# Substitutions in a nanobody against the toxin RelE

The target is the toxin RelE: MSDAPTDSPAPYRVEVASPARRDLQRLPSRIVHAVIEFISGPLAGNPHRLSKPLRNDLAGLHSARRGDYRVLLRIDDPNHTIVVVRIDHRAHAYRT

The starting nanobody, numbered sequentially along its chain: QVQLQESGGGLVQAGGSLRLSCAASERSSSINAMGWFRQGPGKEREFAAAINLLTGKTYYADSVKGRFTISRDNDKNTVYLQMNSLKPDDTAVYYCAASRSLNLRRLRPPEEYDYWGQGTQVTVSS

Folding the sequences together gives this model.
């Protein structure tokens, strides 16, 4: 990953695949909003810096971590798009 | 295949109000945002408003901010555009659109929308 020039690139288009949408439906509203803000803001702004490529059976996917959340995504550079495919939450103590 | 159906257009006098509705023909877990565009006589299709269907967050074009309100009905996969304080310049065909993208900051160009309605005419007379 090379140093970027002084100009920031445009943010990536953000899509959420059906498995990740189902993952979000299992989470409290507060957590859903936090995840959406992360994937639509910082992650979309620099997905290659904020995620790590996965290997083996998950090759072609990336993982991004924010606190107790882990987001699995595909980065489609030709179309300037990230596709979120799974959202995992390590701890879920709050309901409502 | 998602199909979008607009309703609520018509003729109204300046200063008046209209409420547009847009219903998706089926629930699709791949649609994450919906919005409204408009195309006035001799003009390019332009962005008016959009809403994130998961969070309810909204964005507006400067030309309609404060006068138009986009909202959703989570149970019916339907969005609304409440248009108040209408002006003759608001005369246009209004199109509902839907996108697989959540990032509203990228959803101003029409090219970012995957599905489109047929349009509904709004005419504001002086």
């Amino acid at each position: 990953m090379s140093d970027a020039p002084t100009d920031s690139p445009a943010p990536y288009r953000v899509e959420v695949a059906s498995p990740a949408r189902r993952d979000l439906q299992r989470l409290p509203s507060r957590i859903v909003h936090a995840v959406i803000e992360f994937i639509s803001g910082p992650l979309a702004g620099n997905p290659h810096r904020l995620s790590k490529p996965l290997r083996n059976d998950l090759a072609g996917l990336h993982s991004a971590r924010r606190g107790d959340y882990r987001v699995l995504l595909r980065i489609d550079d030709p179309n300037h798009t990230i596709v979120v495919v799974r959202i995992d939450h390590r701890a879920h103590a709050y309901r409502t | 295949q998602v199909q979008l159906q607009e309703s609520g257009g018509g003729l109204v006098q300046a200063g008046g109000s209209l409420r547009l509705s847009c219903a998706a023909s089926e629930r699709s877990s791949s649609i994450n945002a919906m919005g409204w565009f408009r195309q006035g006589p001799g003009k390019e299709r332009e962005f008016a408003a959009a809403i994130n269907l998961l969070t309810g967050k909204t964005y507006y074009a400067d030309s309609v901010k404060g006068r138009f309100t986009i909202s959703r009905d989570n149970d019916k996969n339907t969005v609304y555009l409440q248009m108040n304080s209408l002006k003759p310049d608001d005369t246009a065909v209004y199109y509902c659109a839907a996108s697989r993208s959540l990032n509203l900051r990228r959803l101003r160009p029409p090219e970012e929308y995957d599905y489109w309605g047929q349009g509904t005419q709004v005419t504001v007379s002086s």

All structures and changes in binding here are predictions, not measurements.

## S28G/R100A

What happens when Ser28 in CDR1 becomes glycine and Arg100 in CDR3 becomes alanine? Predicted binding is reduced, and the variant cannot be placed reliably on the target. Ser28 has no steady contact, whereas Arg100 forms a salt bridge with RelE's Glu15, despite lying near its positive Arg13. Losing that bridge is a plausible cause, though glycine may also loosen CDR1.

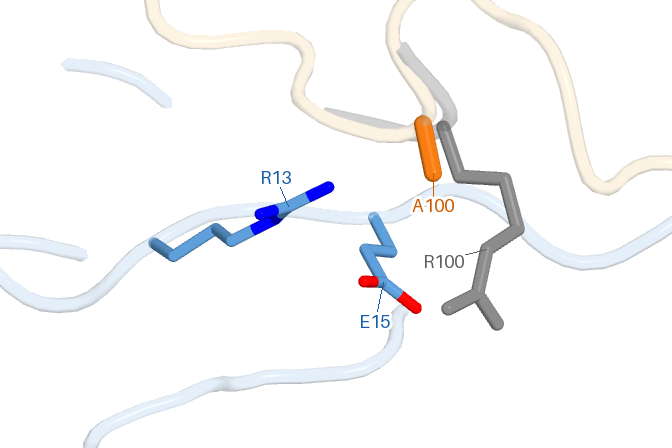
R100A beside RelE's Arg13 and Glu15, with the old side chain in gray, the new one in orange and target residues in blue. Each close-up shows one of several predicted models, with close polar atoms joined by dashes; the description keeps to bonds found in a majority of the models.

## L54F/R105S

How does the nanobody take phenylalanine at 54 in CDR2 and serine at 105 in CDR3? Predicted affinity rises, and this becomes the baseline. Leu54 rests against RelE's Arg21, while the larger ring also reaches Leu24 and Ile36, probably covering more hydrophobic surface. Ser105 gives up arginine's hydrogen bond to the target's Ser40 backbone and only grazes its Pro11, while the binder's Asn103 settles against Ser40. Either substitution could contribute.

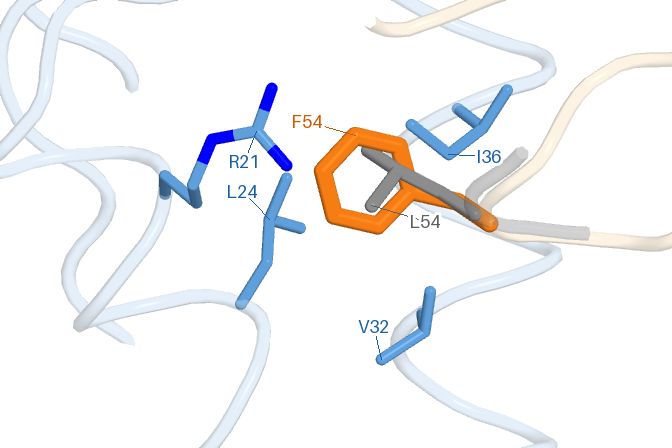
L54F with RelE's Arg21, Leu24, Val32 and Ile36.

## N103L

Can leucine replace Asn103 in CDR3? The result is a large predicted loss, with no dependable model of the complex. Asn103 hydrogen-bonds to the backbone of RelE's Tyr12 and Val14 and lies against Val14 and Ser40. Leucine is similar in size but has no polar group for such bonds, which may explain the loss.

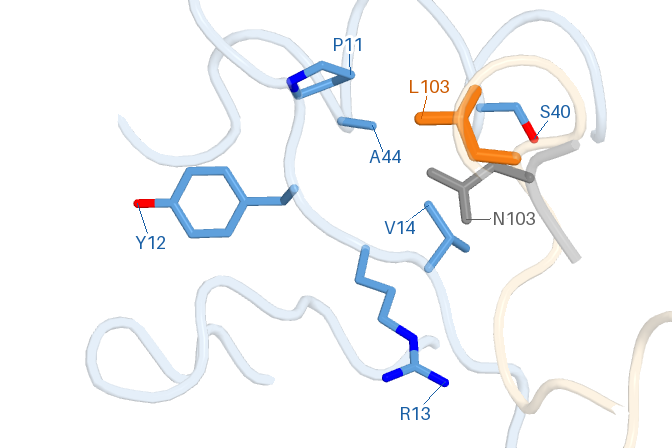
N103L near RelE's Tyr12, Val14 and Ser40.

## I31Y/T55L

What do tyrosine at 31 in CDR1 and leucine at 55 in CDR2 bring? Predicted binding is essentially unchanged, so the baseline stays. Residue 31 bonds to RelE's Arg21 through its backbone, which tyrosine does just as isoleucine does. Leu55 meets the same target residues as threonine, His33 and Ile36. The binder's Phe54 adds a contact with RelE's Val16, to no evident benefit.

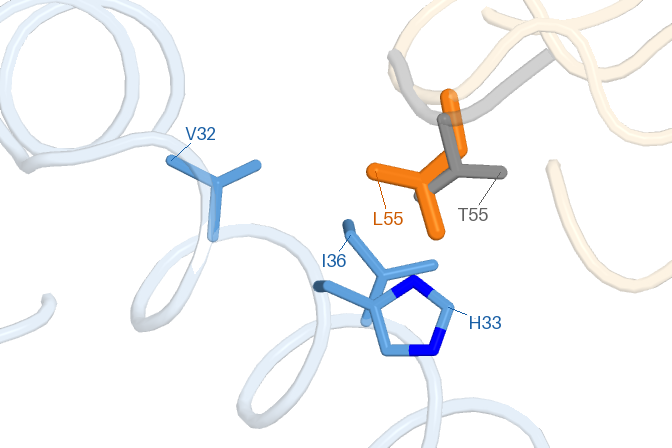
T55L beside RelE's Val32, His33 and Ile36.

## S101M

Does methionine suit position 101 in CDR3? Predicted affinity falls. Both serine and methionine lie against RelE's Arg13, but the binder's Glu112 loses its backbone hydrogen bond to that arginine. The long, nonpolar side chain may disturb this polar corner while offering little in return.

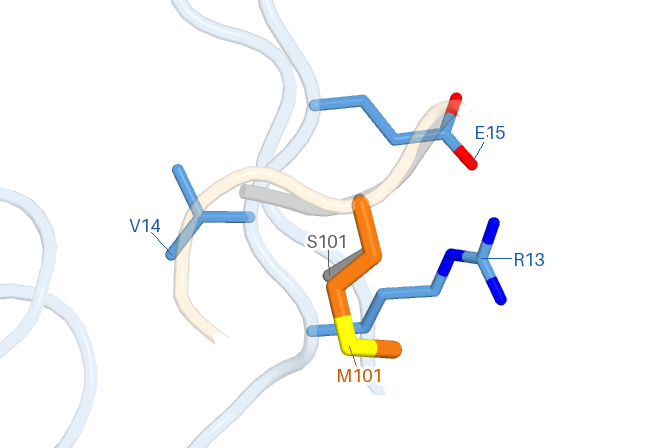
S101M alongside RelE's Arg13, Val14 and Glu15.

## N32Q/N103Y

What if Asn32 in CDR1 becomes glutamine and Asn103 becomes tyrosine? The pair is computed to be highly unfavorable, and the binding pose is uncertain. In the baseline, Asn32 hydrogen-bonds to RelE's Arg21 and Asn103 to the backbone of its Tyr12 and Val14. Longer side chains could misalign either set of bonds, and their effects cannot be separated here.

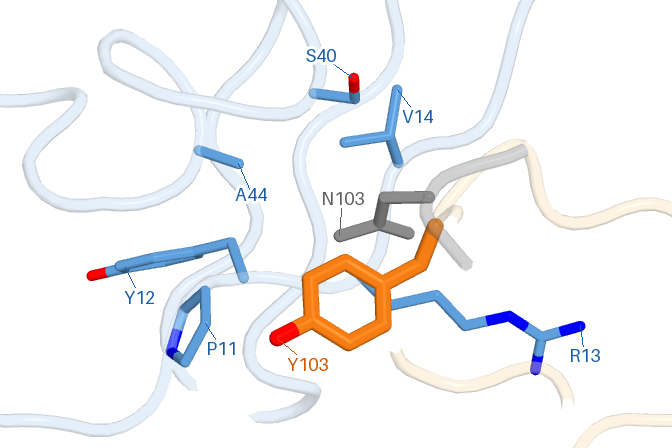
N103Y near RelE's Tyr12, Val14 and Ser40.

## N103S

Will a small polar residue do at 103? Predicted binding is sharply reduced, again without a trustworthy pose. Serine can form hydrogen bonds, but it is shorter than asparagine and may not reach the backbone of RelE's Tyr12 and Val14. Together with the leucine result, this suggests that the position needs both the length and the polarity of asparagine.

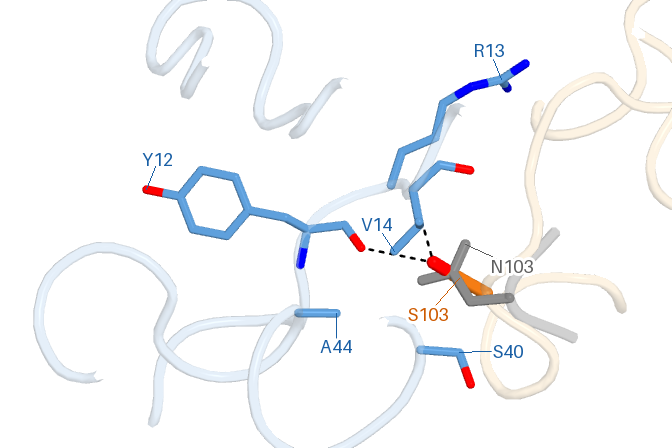
N103S with RelE's Tyr12, Val14 and Ser40.

## S101N

How does asparagine fare in place of Ser101? It gives a predicted gain and is carried forward. Asn101 keeps the contact with RelE's Arg13 and adds a hydrogen bond to the Val14 backbone, while the binder's Asn103 gives up its own bond to Val14 and its contact with Ser40. An amide at 101 may be better placed to satisfy this strand, something methionine's side chain cannot do.

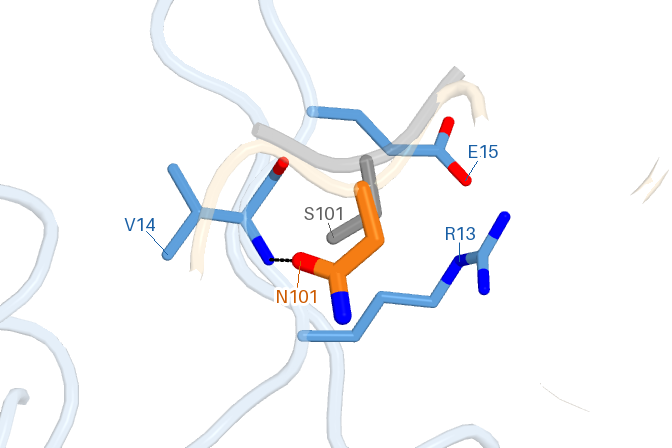
S101N alongside RelE's Arg13, Val14 and Glu15.

## N103L on the Asn101 baseline

With Asn101 in place, what does leucine do at 103? Predicted affinity drops, and the baseline keeps Asn103. Leucine leans on RelE's Pro11 and Ser40, replacing asparagine's hydrogen bond to the Tyr12 backbone and its contact with Val14. The loss is milder than before, perhaps because Asn101 now supplies the bond to Val14.

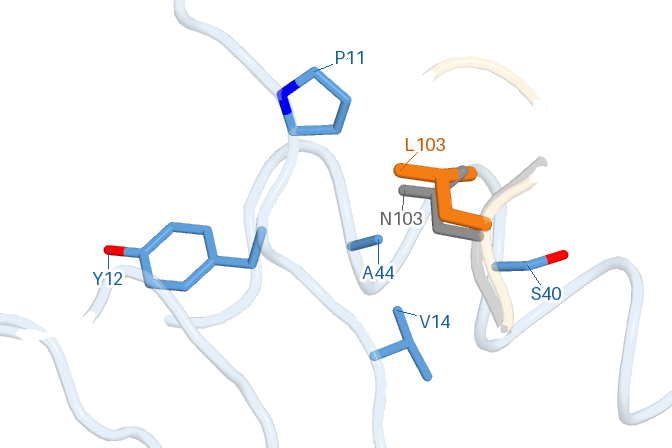
N103L among RelE's Pro11, Tyr12, Val14 and Ser40.

## L104I

Does it matter whether position 104 in CDR3 is leucine or isoleucine? Predicted binding stays about the same, and Leu104 is retained. Neither side chain makes steady contact with RelE. The neighboring Asn103 does lose its hydrogen bond to the target's Tyr12 backbone, so that bond alone probably does not account for asparagine's value.

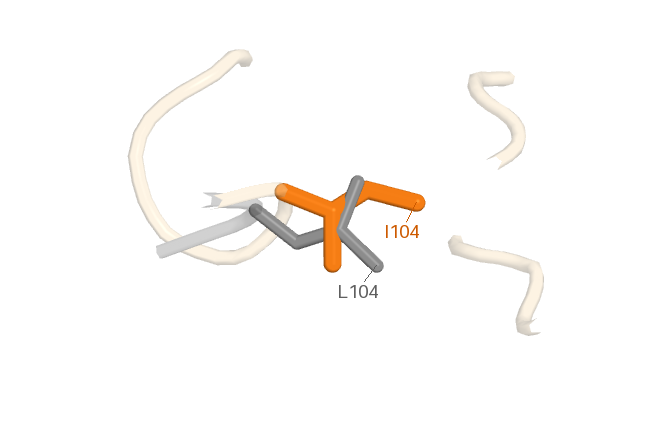
L104I, with no target residue close enough to be drawn.

## R100K/N103L

What comes of pairing lysine at 100 with leucine at 103? The predicted loss is large. Lys100 still touches RelE's Glu15 but lacks arginine's salt bridge, although it also avoids the close approach to the positive Arg13. Leu103 again trades the target's Tyr12 and Val14 for Pro11 and Ser40. Since N103L alone costs less on this baseline, lysine appears to add to the damage, perhaps because arginine's broad guanidinium group engages Glu15 better.

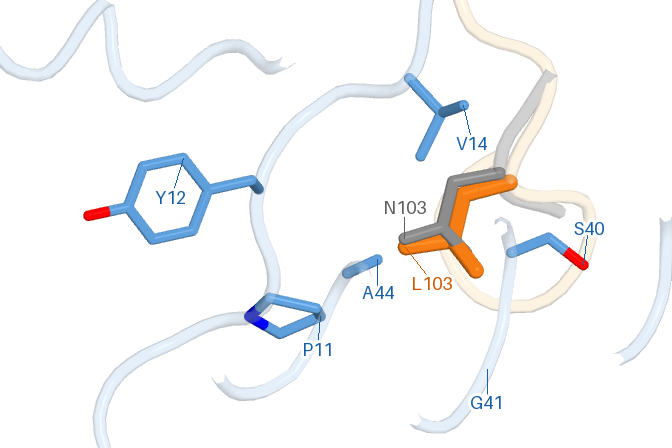
N103L near RelE's Pro11, Tyr12, Val14 and Ser40.

## R106L

What is the effect of changing Arg106 in CDR3 to leucine? Predicted binding is improved, making this the new baseline. Arginine hydrogen-bonds to the backbone of RelE's Pro11 and lies against its Arg13, whereas leucine makes nonpolar contact with both. Covering the proline and removing a positive charge beside Arg13 could each help.

The gain comes despite losses elsewhere. The binder's Leu102 leaves RelE's Ile39, and the target's Arg13 loses its salt bridge with Asp114 and its bond to the Glu112 backbone.

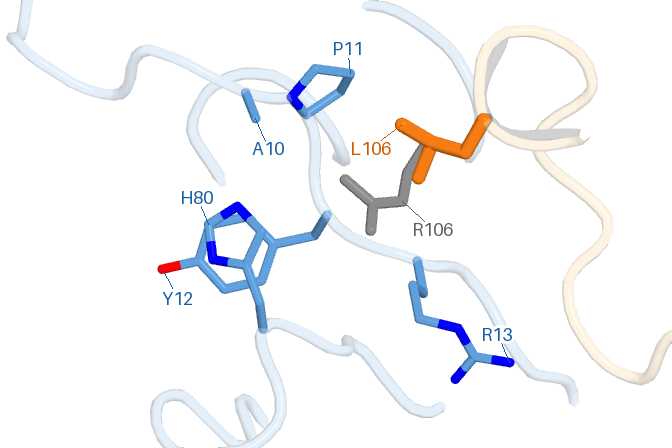
R106L beside RelE's Pro11, Tyr12 and Arg13.

## L106A/E112S

Can CDR3 manage with alanine at 106 and serine at 112? Predicted affinity falls steeply. Ala106 no longer reaches RelE's Pro11 or Arg13, and Ser112 exchanges glutamate's salt bridge with Arg13 for a backbone hydrogen bond. The binder's Phe54, Leu102 and Asn103 gain contacts with the target's Arg21, Ile39 and Ser40, respectively, but these do not compensate. Both substitutions weaken the modelled hold on Arg13, so either may be responsible.

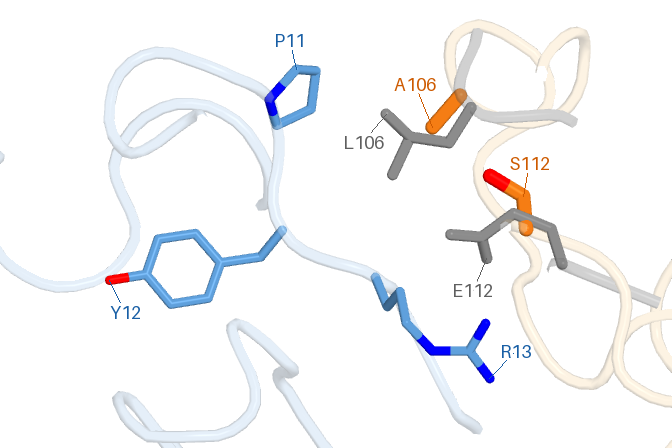
L106A/E112S around RelE's Pro11, Tyr12 and Arg13.

## E112V

What if only Glu112 changes, this time to valine? That is computed to be strongly unfavorable. The salt bridge with RelE's Arg13 again gives way to a backbone hydrogen bond, and the binder's Leu106 slips off that arginine. Asp114 in CDR3 regains its bridge to Arg13, and Phe54 and Leu102 add contacts, without rescuing the variant. A negative charge at 112 itself seems to matter.

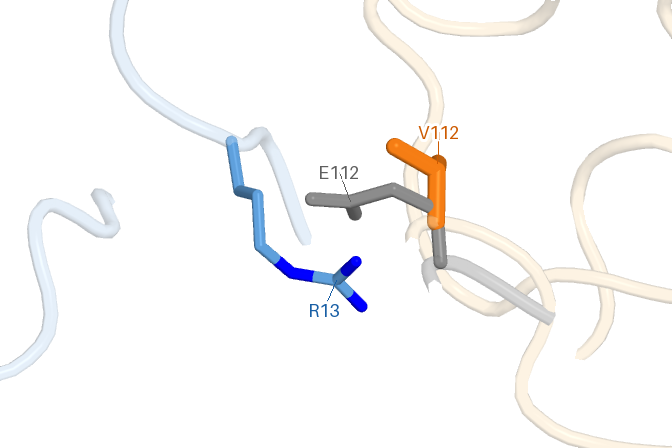
E112V next to RelE's Arg13.

## T55D/S105D

How do aspartates behave at 55 and 105? Together they reduce predicted binding. Asp55 keeps threonine's contacts with RelE's His33 and Ile36 and adds a backbone hydrogen bond to His33, while Asp105 loses serine's faint touch on Pro11. The binder's Phe54 also regains the target's Arg21. These contacts do not explain the loss, though a negative charge near RelE's hydrophobic Ile36 and acidic Glu37 may be costly.

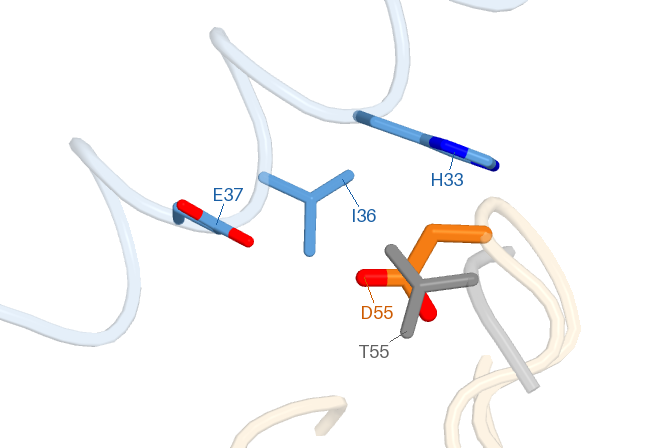
T55D near RelE's His33, Ile36 and Glu37.

## S29Y/N103Y

Is there room for tyrosines at 29 in CDR1 and 103 in CDR3? The outcome is a large predicted loss, and how the variant would sit on RelE is unclear. In the baseline, Ser29's backbone bonds to the target's Arg21, and Asn103 bonds to its Tyr12 backbone. The loss fits the other replacements of Asn103, but tyrosine is never tested alone at either position.

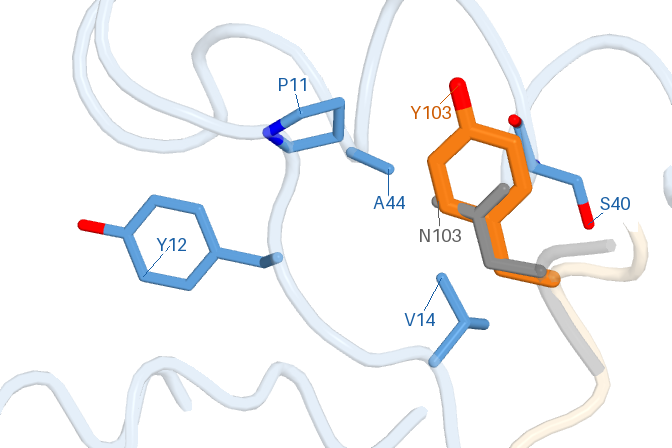
N103Y among RelE's Pro11, Tyr12, Val14 and Ser40.

## I31R/N52V

What follows from arginine at 31 in CDR1 and valine at 52 in CDR2? Predicted affinity rises, and both join the baseline. Their own contacts do not explain why: Arg31 loses isoleucine's backbone hydrogen bond to RelE's Arg21 and only brushes it, while Val52, like asparagine, just skims Ile36. Elsewhere, the binder's Phe54 gains the target's Arg21 and Val32, and Leu102 regains Ile39. The pair may act indirectly by helping the loops settle.

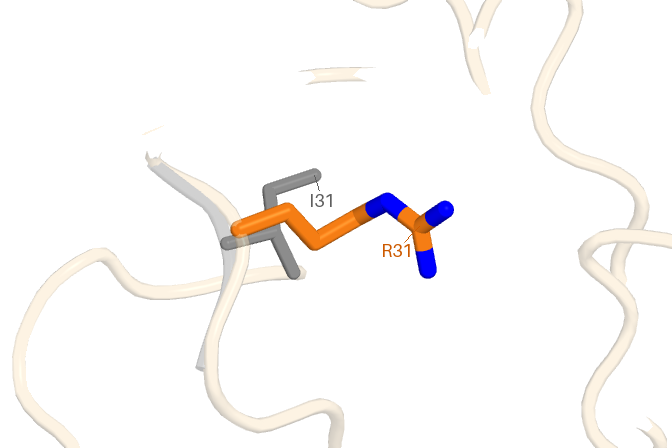
I31R, with no target residue near enough to be shown.

## K57N/L102F

How does the design respond to asparagine at 57 in CDR2 and phenylalanine at 102 in CDR3? Predicted binding is greatly reduced, and no reliable pose emerges. In the baseline, Lys57 forms a salt bridge with RelE's Glu37. Leu102 pairs backbone to backbone with the target's Val14 and nestles among Val14, Ile36 and Ile39. Removing the charge could hurt, as could forcing a ring into that space.

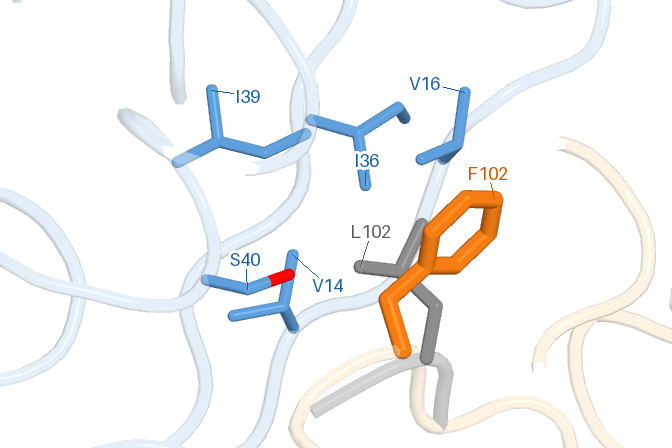
L102F among RelE's Val14, Val16, Ile36, Ile39 and Ser40.

## The best design

The best design carries I31R/N52V/L54F/S101N/R105S/R106L. It shows a large predicted gain over the start, and its interface is modelled with confidence.

Its sequence is: QVQLQESGGGLVQAGGSLRLSCAASERSSSRNAMGWFRQGPGKEREFAAAIVLFTGKTYYADSVKGRFTISRDNDKNTVYLQMNSLKPDDTAVYYCAASRNLNLSLLRPPEEYDYWGQGTQVTVSS

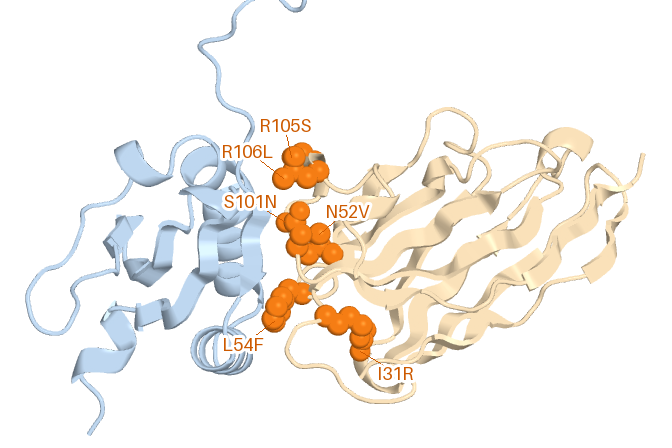
The whole final complex, with RelE in pale blue, the nanobody in pale orange and side chains that differ from the start as orange spheres.

## What RelE wants from a binder

The predictions favor a CDR3 that follows the target's backbone from Tyr12 to Val14, with asparagines at 101 and 103 for hydrogen bonds and leucine at 102 to pair with the strand and contact Val14, Ile36 and Ile39. Around RelE's Arg13, they favor glutamate at 112 for a salt bridge and leucine at 106, which also covers Pro11. Arginine appears preferable to lysine at 100, beside the target's Glu15, although their salt bridge is absent from the final model.

On the helical surface, the favored designs place phenylalanine at 54 against RelE's Arg21, Leu24, Val32 and Ile36. They keep Thr55 against its His33 and Ile36, Lys57 paired with its Glu37, and Ser29 and Asn32 bonded to its Arg21. These preferences are less certain because the positions change only in pairs, as do Arg31, Val52 and Ser105.

The predictions argue most clearly against replacing Asn103, removing the charge at 112 or putting methionine at 101. They also disfavor the combinations that put aspartate at 55 and 105, or phenylalanine at 102 with asparagine at 57.